# A helical minibinder against an HxlR-type helix-turn-helix protein

The target is a protein with an HxlR-type helix-turn-helix domain, a fold found in bacterial transcriptional regulators.

Target sequence: MQVSAKGRASATKPDVNAPLCPSRLVLEHVTSRWGVLVLAALLERPHRFGELRRTVGGVSEKMLAQTLQTLERDGFVHRDAHPVIPPRVDYSLTGLGREAAEQVWALARWSERSVGAVERARRAYDEARPRTRAGSGTGPAAGRDGVSR

The binder is a 94-residue miniprotein with four helices.

Starting sequence: SKEKEKIEEIIKEIKEIIKSIEEKLKKGEFSEEAVILVLLKIQKILRKNKELQDKMLKISDPRDNEEDNKKYLKKLLKIFKEQLKKFEEELKKL

Predicted complex (target, then binder):
């Protein structure tokens, strides 16, 4: 029995021979509007496409299909296409997808709990900064003529 | 009773959704993130309520702009206020 030594990865500093950094793409995909909502829906249970549309709400078929394809390509979603008539496709989370969905859920719940504190901080910041409504509201059409004053 | 407790929990969830939407409408929060947070709150009750699913399918997919998001939030508010009245009446019968 032969076991190949290929594939042993060395944890080295970045160089030109490390072509992939998937963590940047992962963050973008799982935090997109429809990525968040799809991952959240599938964390509860597997769905067929029509069920996802109803559960996510407000998503077009085109956007849902694009989102599912992206998440499938990332390895977060498993697409099970049954060879029947009419065709039936089921979507579920992979193990990795479940981990990602749980992180997204935790962030969403934290955001909900933190809204009050965040709003208070934003108001305090805004009140400490100079803000003149007269300067911004006197004439948005302050074109070339407005500058002469 | 178990049936009464279930309805009371649904009412509580609907009230939280209504409050979230009303606060966003009052404060002018119509960003993509505001809509996401509302839709996440709604997902849980949507799974269990076919009537709400059907109503949600009839309203437009919001585009990434605040005017459409505002209109969408207003449509959601109307739907959930109607559902609240329906469940509150059902609770009174128990």
């Amino acid at each position: 029995m032969q076991v190949s030594a290929k594939g042993r990865a060395s944890a080295t500093k970045p160089d030109v021979n490390a072509p992939l950094c998937p963590s940047r793409l992962v963050l973008e995909h799982v935090t997109s509007r429809w990525g968040v909502l799809v991952l959240a829906a599938l964390l509860e249970r597997p769905h067929r496409f029509g069920e996802l549309r109803r559960t996510v709400g407000g998503v077009s078929e085109k956007m849902l299909a694009q989102t599912l394809q992206t998440l499938e390509r990332d390895g977060f979603v498993h697409r099970d296409a049954h060879p029947v008539i009419p065709p039936r496709v089921d979507y579920s989370l992979t193990g990795l997808g479940r981990e990602a969905a749980e992180q997204v859920w935790a962030l969403a719940r934290w955001s909900e709990r933190s809204v009050g504190a965040v709003e208070r901080a934003r108001r305090a910041y805004d009140e400490a900064r100079p803000r003149t409504r007269a300067g911004s509201g006197t004439g948005p059409a302050a074109g070339r003529d407005g500058v002469s004053r | 009773s178990k049936e009464k407790e279930k309805i009371e929990e649904i009412i509580k969830e609907i009230k939280e959704i209504i409050k979230s939407i009303e606060e966003k409408l009052k404060k002018g929060e119509f960003s993509e993130e505001a809509v996401i947070l509302v839709l996440l709150k709604i997902q849980k009750i949507l799974r269990k309520n076919k009537e709400l699913q059907d109503k949600m399918l009839k309203i437009s997919d919001p585009r990434d702009n605040e005017e459409d998001n505002k209109k969408y939030l207003k449509k959601l508010l109307k739907i959930f206020k109607e559902q609240l009245k329906k469940f509150e009446e059902e609770l009174k019968k128990l």

The site on the target centres on a nonpolar helical surface formed by Trp34, Val36, Leu37 and Ala41. Beside it runs a loop from Gly57 to Ser60, and charged residues such as Arg33, Glu44, Arg54 and Glu112 line the rim. The starting binder lays helix 2 across the centre, while helix 3 and the loop after it meet the stretch from Arg53 to Ser60.

All structures and outcomes here are computed predictions, not measurements. Each step makes one change to the template, meaning the best design so far.

## Step 1: Q43A

The predicted consequence of Q43A is a loss of affinity. In helix 2, binder Gln43 hydrogen-bonds to the backbone of target Leu37 and rests against Ala41 and Thr55. With alanine, no reliable complex emerges, probably because a methyl group offers neither the reach nor the hydrogen bond.

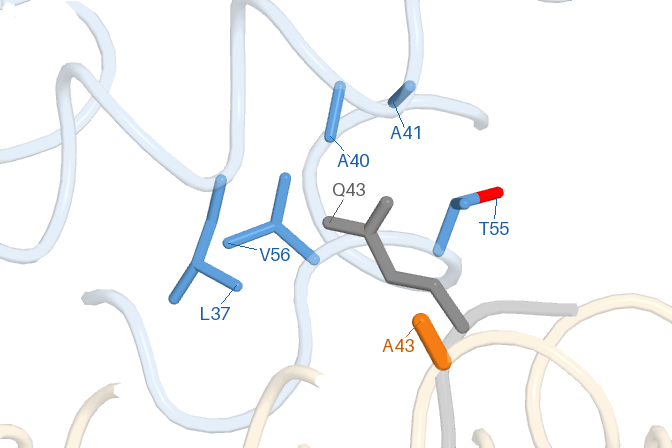
Q43A, with the old side chain in gray, the new one in orange and target residues, including Leu37, Ala41 and Thr55, in blue. Throughout, dashed lines are the polar contacts of just the one model drawn; a bond that most other predictions lack is treated as absent in the text.

## Step 2: L37K

With L37K, the binder is expected to bind less tightly. Its own Leu37, in helix 2, only grazes target Ala108 and Ser111, yet the lysine variant cannot be placed with confidence. A charge may be poorly tolerated so near the nonpolar centre.

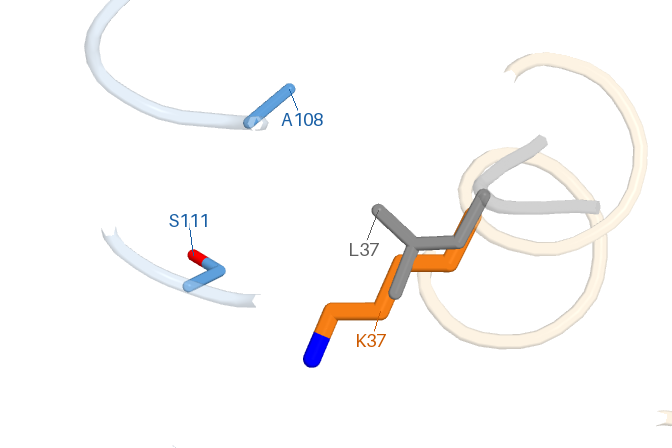
L37K beside target Ala108 and Ser111.

## Step 3: D61E

Under D61E, predicted affinity rises, and the variant becomes the template. In the binder's loop, Asp61 lies against target Gly58, Val59 and Ser60. The longer glutamate keeps a hydrogen bond to the Ser60 backbone and trades Val59 for Trp34, while binder Leu46 gains contact with target Thr55. These adjustments may contribute to the gain.

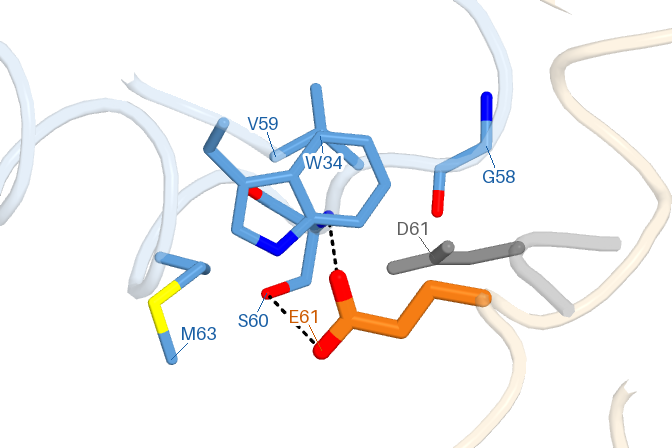
D61E with target Trp34, Gly58, Val59, Ser60 and Met63.

## Step 4: L39H

In this binder, L39H reduces modelled binding. Leu39, in helix 2, nestles against target Trp34 and Leu37. Histidine keeps the Leu37 contact and hydrogen-bonds to the backbone of target Val56, but leaves Trp34. The new bond apparently cannot repay the lost nonpolar packing.

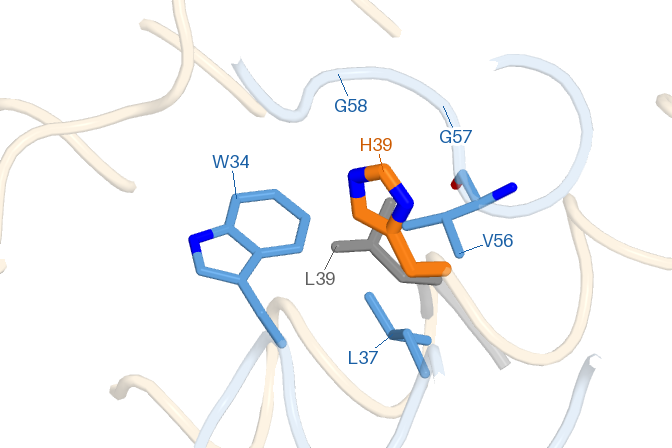
L39H among target Trp34, Leu37 and Val56.

## Step 5: E61P

Computed affinity after E61P stands about level with that of the template, which keeps Glu61. Proline retains only the contact with target Gly58, while binder Arg47 gains a hydrogen bond to the backbone of target Ala41. Glutamate's contacts thus seem dispensable: a stiffer loop may compensate, or the earlier gain may have come from removing aspartate.

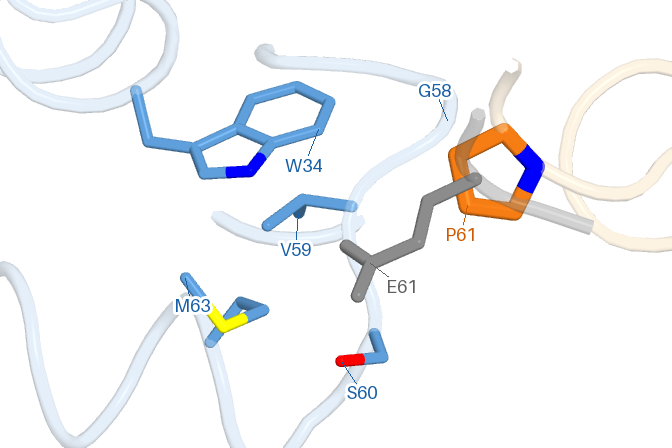
E61P with target Trp34, Gly58 and Ser60.

## Step 6: L37T

Following L37T, predicted affinity falls sharply relative to the template. Binder Leu37 sits against target Ser111, whereas the threonine variant finds no dependable binding position. Threonine is shorter, more polar and branched close to the backbone, so it may weaken both the packing and helix 2 itself.

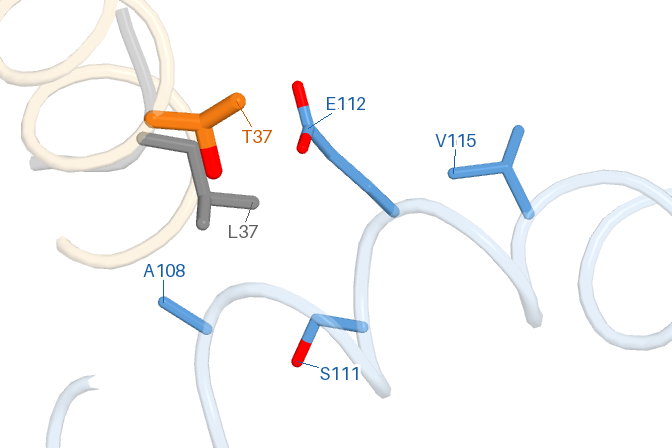
L37T facing target Ala108, Ser111, Glu112 and Val115.

## Step 7: L37Q

L37Q brings a predicted loss in binding. Glutamine merely brushes target Ser111 and Glu112, giving up leucine's closer fit against Ser111, although binder Arg47 gains the hydrogen bond to target Ala41. Since glutamine suits helices, the missing nonpolar surface is the likelier cause.

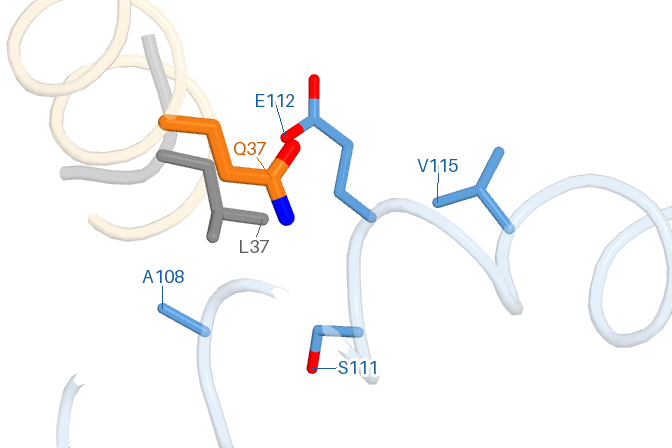
L37Q near target Ser111 and Glu112.

## Step 8: L39K

With L39K, the binder is expected to hold far less tightly. Leucine's fit against target Trp34 and Leu37 gives way to a complex too uncertain to interpret. As with histidine, a polar group seems unwelcome here, and burying a full charge would cost more.

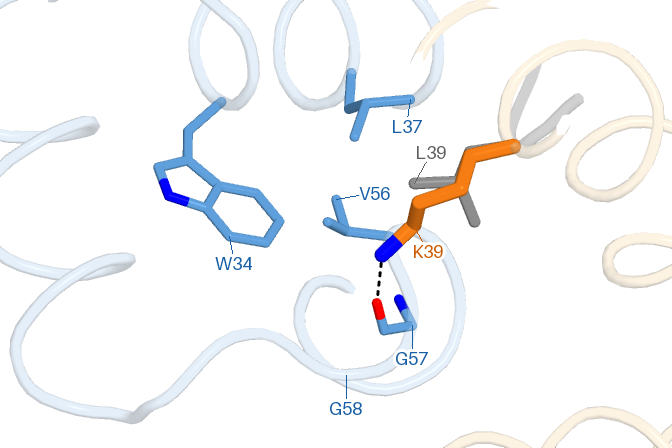
L39K with target Trp34, Leu37 and Val56.

## Step 9: L40F

Under L40F, computed affinity moves downward. Binder Leu40, in helix 2, contacts target Val36, Leu37 and Trp105. Phenylalanine leaves Val36 and adds Ala40 and Ala108, while binder Lys27 gains a salt bridge to target Glu119. Despite its wider reach, the flat ring may fit this surface less well.

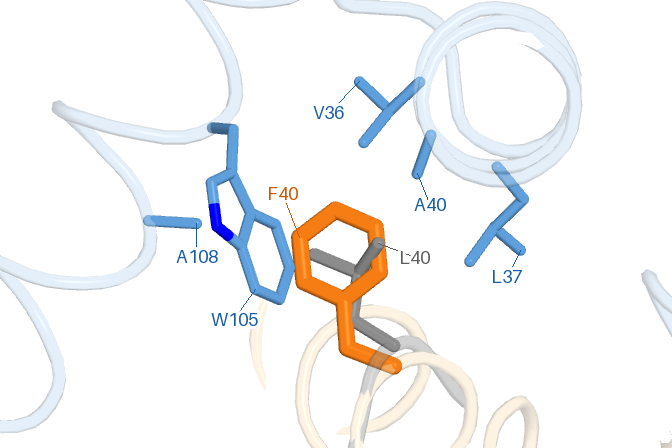
L40F among target Val36, Leu37, Ala40, Trp105 and Ala108.

## Step 10: R47K

R47K weakens predicted binding. Arg47, in helix 2, lies against target Glu44 and hydrogen-bonds to His47, despite the nearby positive charge of Arg45. Lysine forms a salt bridge with Glu44 and touches Thr55, but the His47 bond disappears and binder Leu46 leaves target Thr55. Arginine's broad hydrogen-bonding group seems to matter beyond its charge.

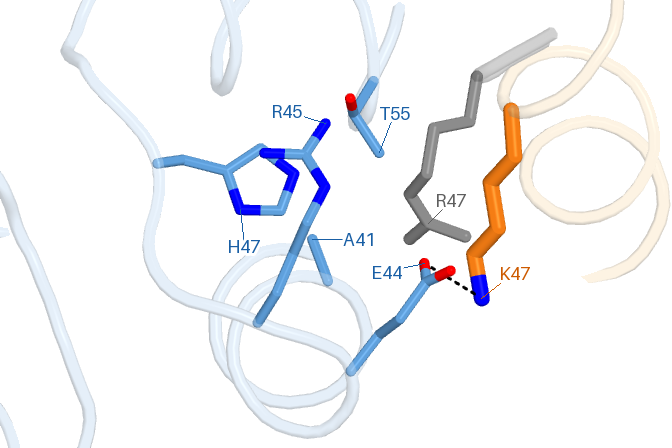
R47K with target Glu44, Arg45, His47 and Thr55.

## Step 11: N69L

Modelled affinity after N69L stands above that of the template, and the change is carried forward. Asn69, in helix 4, hydrogen-bonds to target Arg33, which leucine hardly touches. The benefit may be indirect: binder Lys27 pairs with target Glu119 and binder Arg47 bonds to the target's Ala41 backbone, though binder Leu46 loses contact with Thr55.

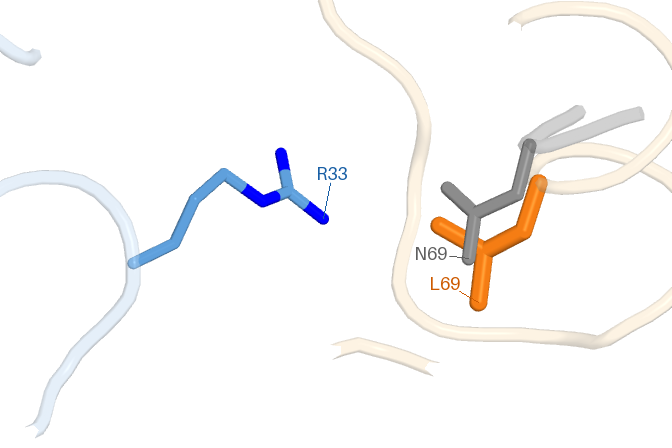
N69L beside target Arg33.

## Step 12: I36D

Following I36D, expected affinity decreases greatly. Ile36, in helix 2, presses against target Arg33 and Val36, while the aspartate variant yields no trustworthy arrangement. Losing nonpolar surface and stripping water from a carboxylate probably outweigh any attraction to Arg33.

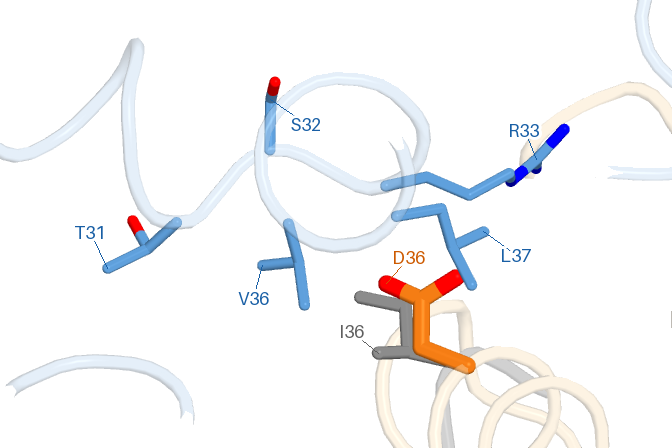
I36D laid onto the earlier design's pose, with target Arg33, Val36 and Leu37.

## Step 13: Y72F

The predicted result of Y72F is a gain in binding, so it joins the template. Tyr72, in helix 4, skims target Gly57 and Gly58, and phenylalanine, lacking the hydroxyl, skims only Gly58. Elsewhere, some packing at the rim is lost and binder Lys50 approaches the like-charged target Arg54. These contacts do not explain the gain.

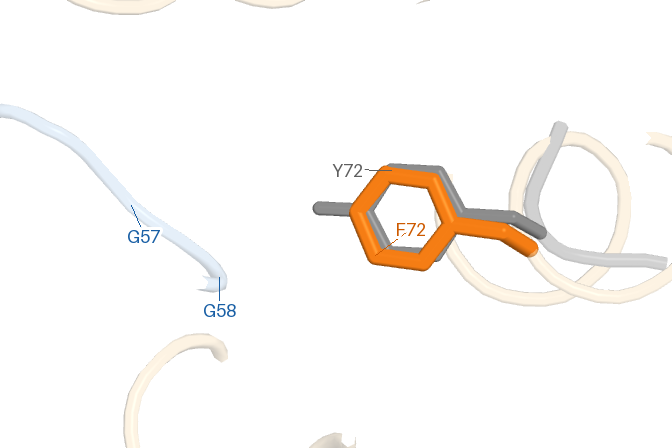
Y72F near target Gly57 and Gly58.

## Step 14: K50E

With K50E, the binder is predicted to bind less tightly. The change in helix 3 removes a positive charge near target Arg54, but glutamate scarcely reaches that residue and forms no salt bridge with it. Binder Arg47 does gain one with target Glu44, leaving the loss unexplained.

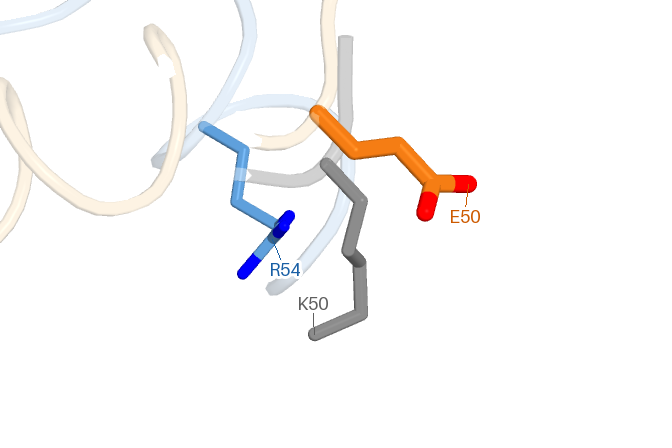
K50E beside target Arg54.

## Step 15: K74E

Under K74E, computed affinity hardly moves, and the template keeps lysine. Neither side chain at this helix 4 position makes lasting contact with the target, which probably explains why the charge reversal is tolerated.

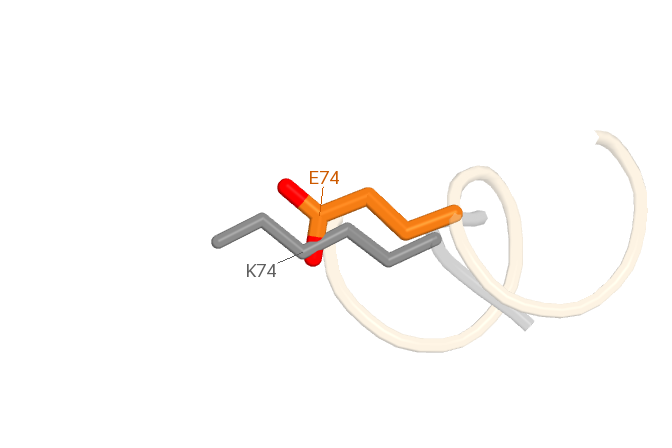
K74E, with no target residue close enough to be drawn.

## Step 16: K93N

K93N leaves predicted binding essentially unaltered and is not adopted. Near the end of helix 4, neither lysine nor asparagine steadily engages the target.

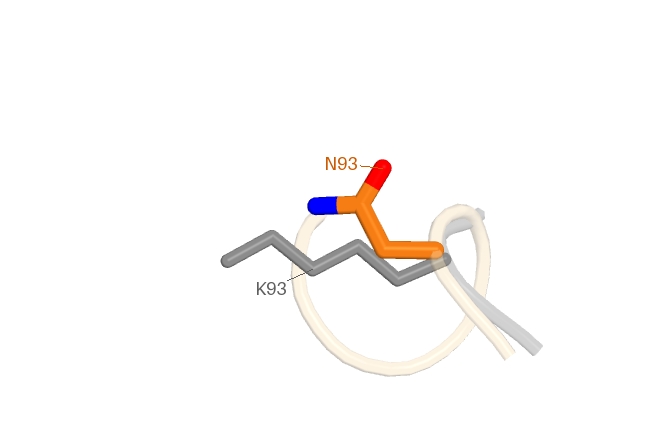
K93N, with no target residue in range.

## Step 17: L37N

Modelled affinity after L37N stands below that of the template. Binder Leu37 now packs against target Ala108 and Glu112, whereas asparagine holds no persistent contact. Like the other polar replacements here, it points to a need for nonpolar bulk.

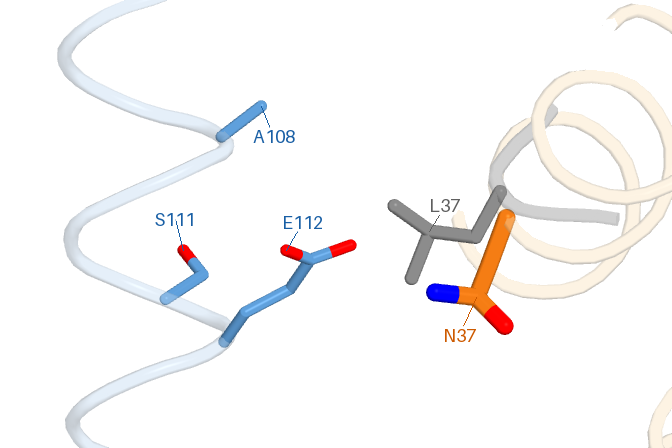
L37N facing target Ala108, Ser111 and Glu112.

## Step 18: S60K

Following S60K, predicted affinity is roughly maintained, and the template keeps serine. The binder's Ser60 lightly touches target Gly58, while lysine has no stable partner. Binder Glu32 replaces Pro62 in packing against target Arg33, apparently an even exchange.

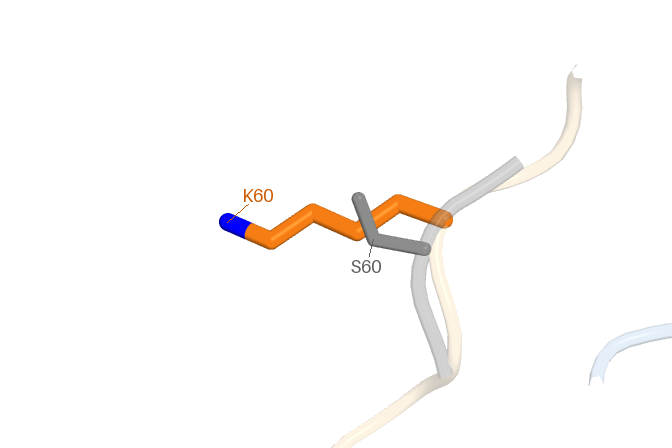
S60K, with no target residue near enough to show.

## The resulting design: D61E/N69L/Y72F

The best design carries D61E/N69L/Y72F. It is predicted to bind far better than the starting design, and its interface is modelled with confidence.

Final sequence: SKEKEKIEEIIKEIKEIIKSIEEKLKKGEFSEEAVILVLLKIQKILRKNKELQDKMLKISEPRDNEEDLKKFLKKLLKIFKEQLKKFEEELKKL

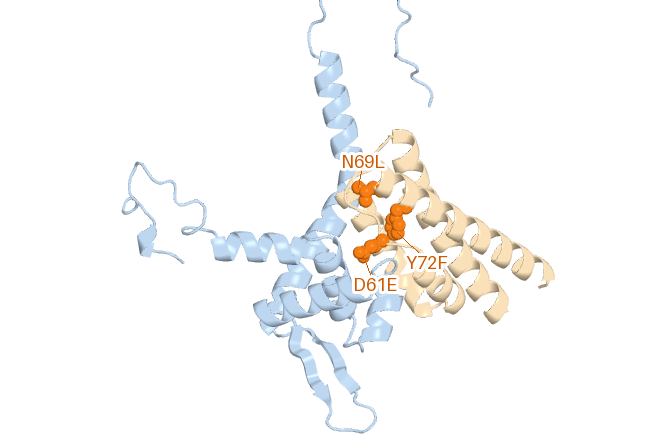
The whole final complex, with the target in pale blue, the binder in pale orange and the D61E/N69L/Y72F side chains as orange spheres.

## What this target wants from a binder

The predictions favor an aliphatic face on binder helix 2. Ile36, Leu39 and Leu40 cover target Trp34, Val36 and Leu37, while the binder's own Leu37 meets target Ala108 and Glu112. Further along that helix, Gln43 and Arg47 supply long side chains that hydrogen-bond to the target's backbone.

Around this core, the predictions prefer glutamate or proline to aspartate at binder position 61, leucine to asparagine at 69, and phenylalanine to tyrosine at 72. Positions 60, 74 and 93 tolerate the changes tried.

They disfavor polar or charged replacements at binder positions 36, 37 and 39, phenylalanine at 40, alanine at 43 and lysine at 47. Glutamate at 50 also fares worse, a reminder that an apparent charge match at the rim need not improve predicted binding.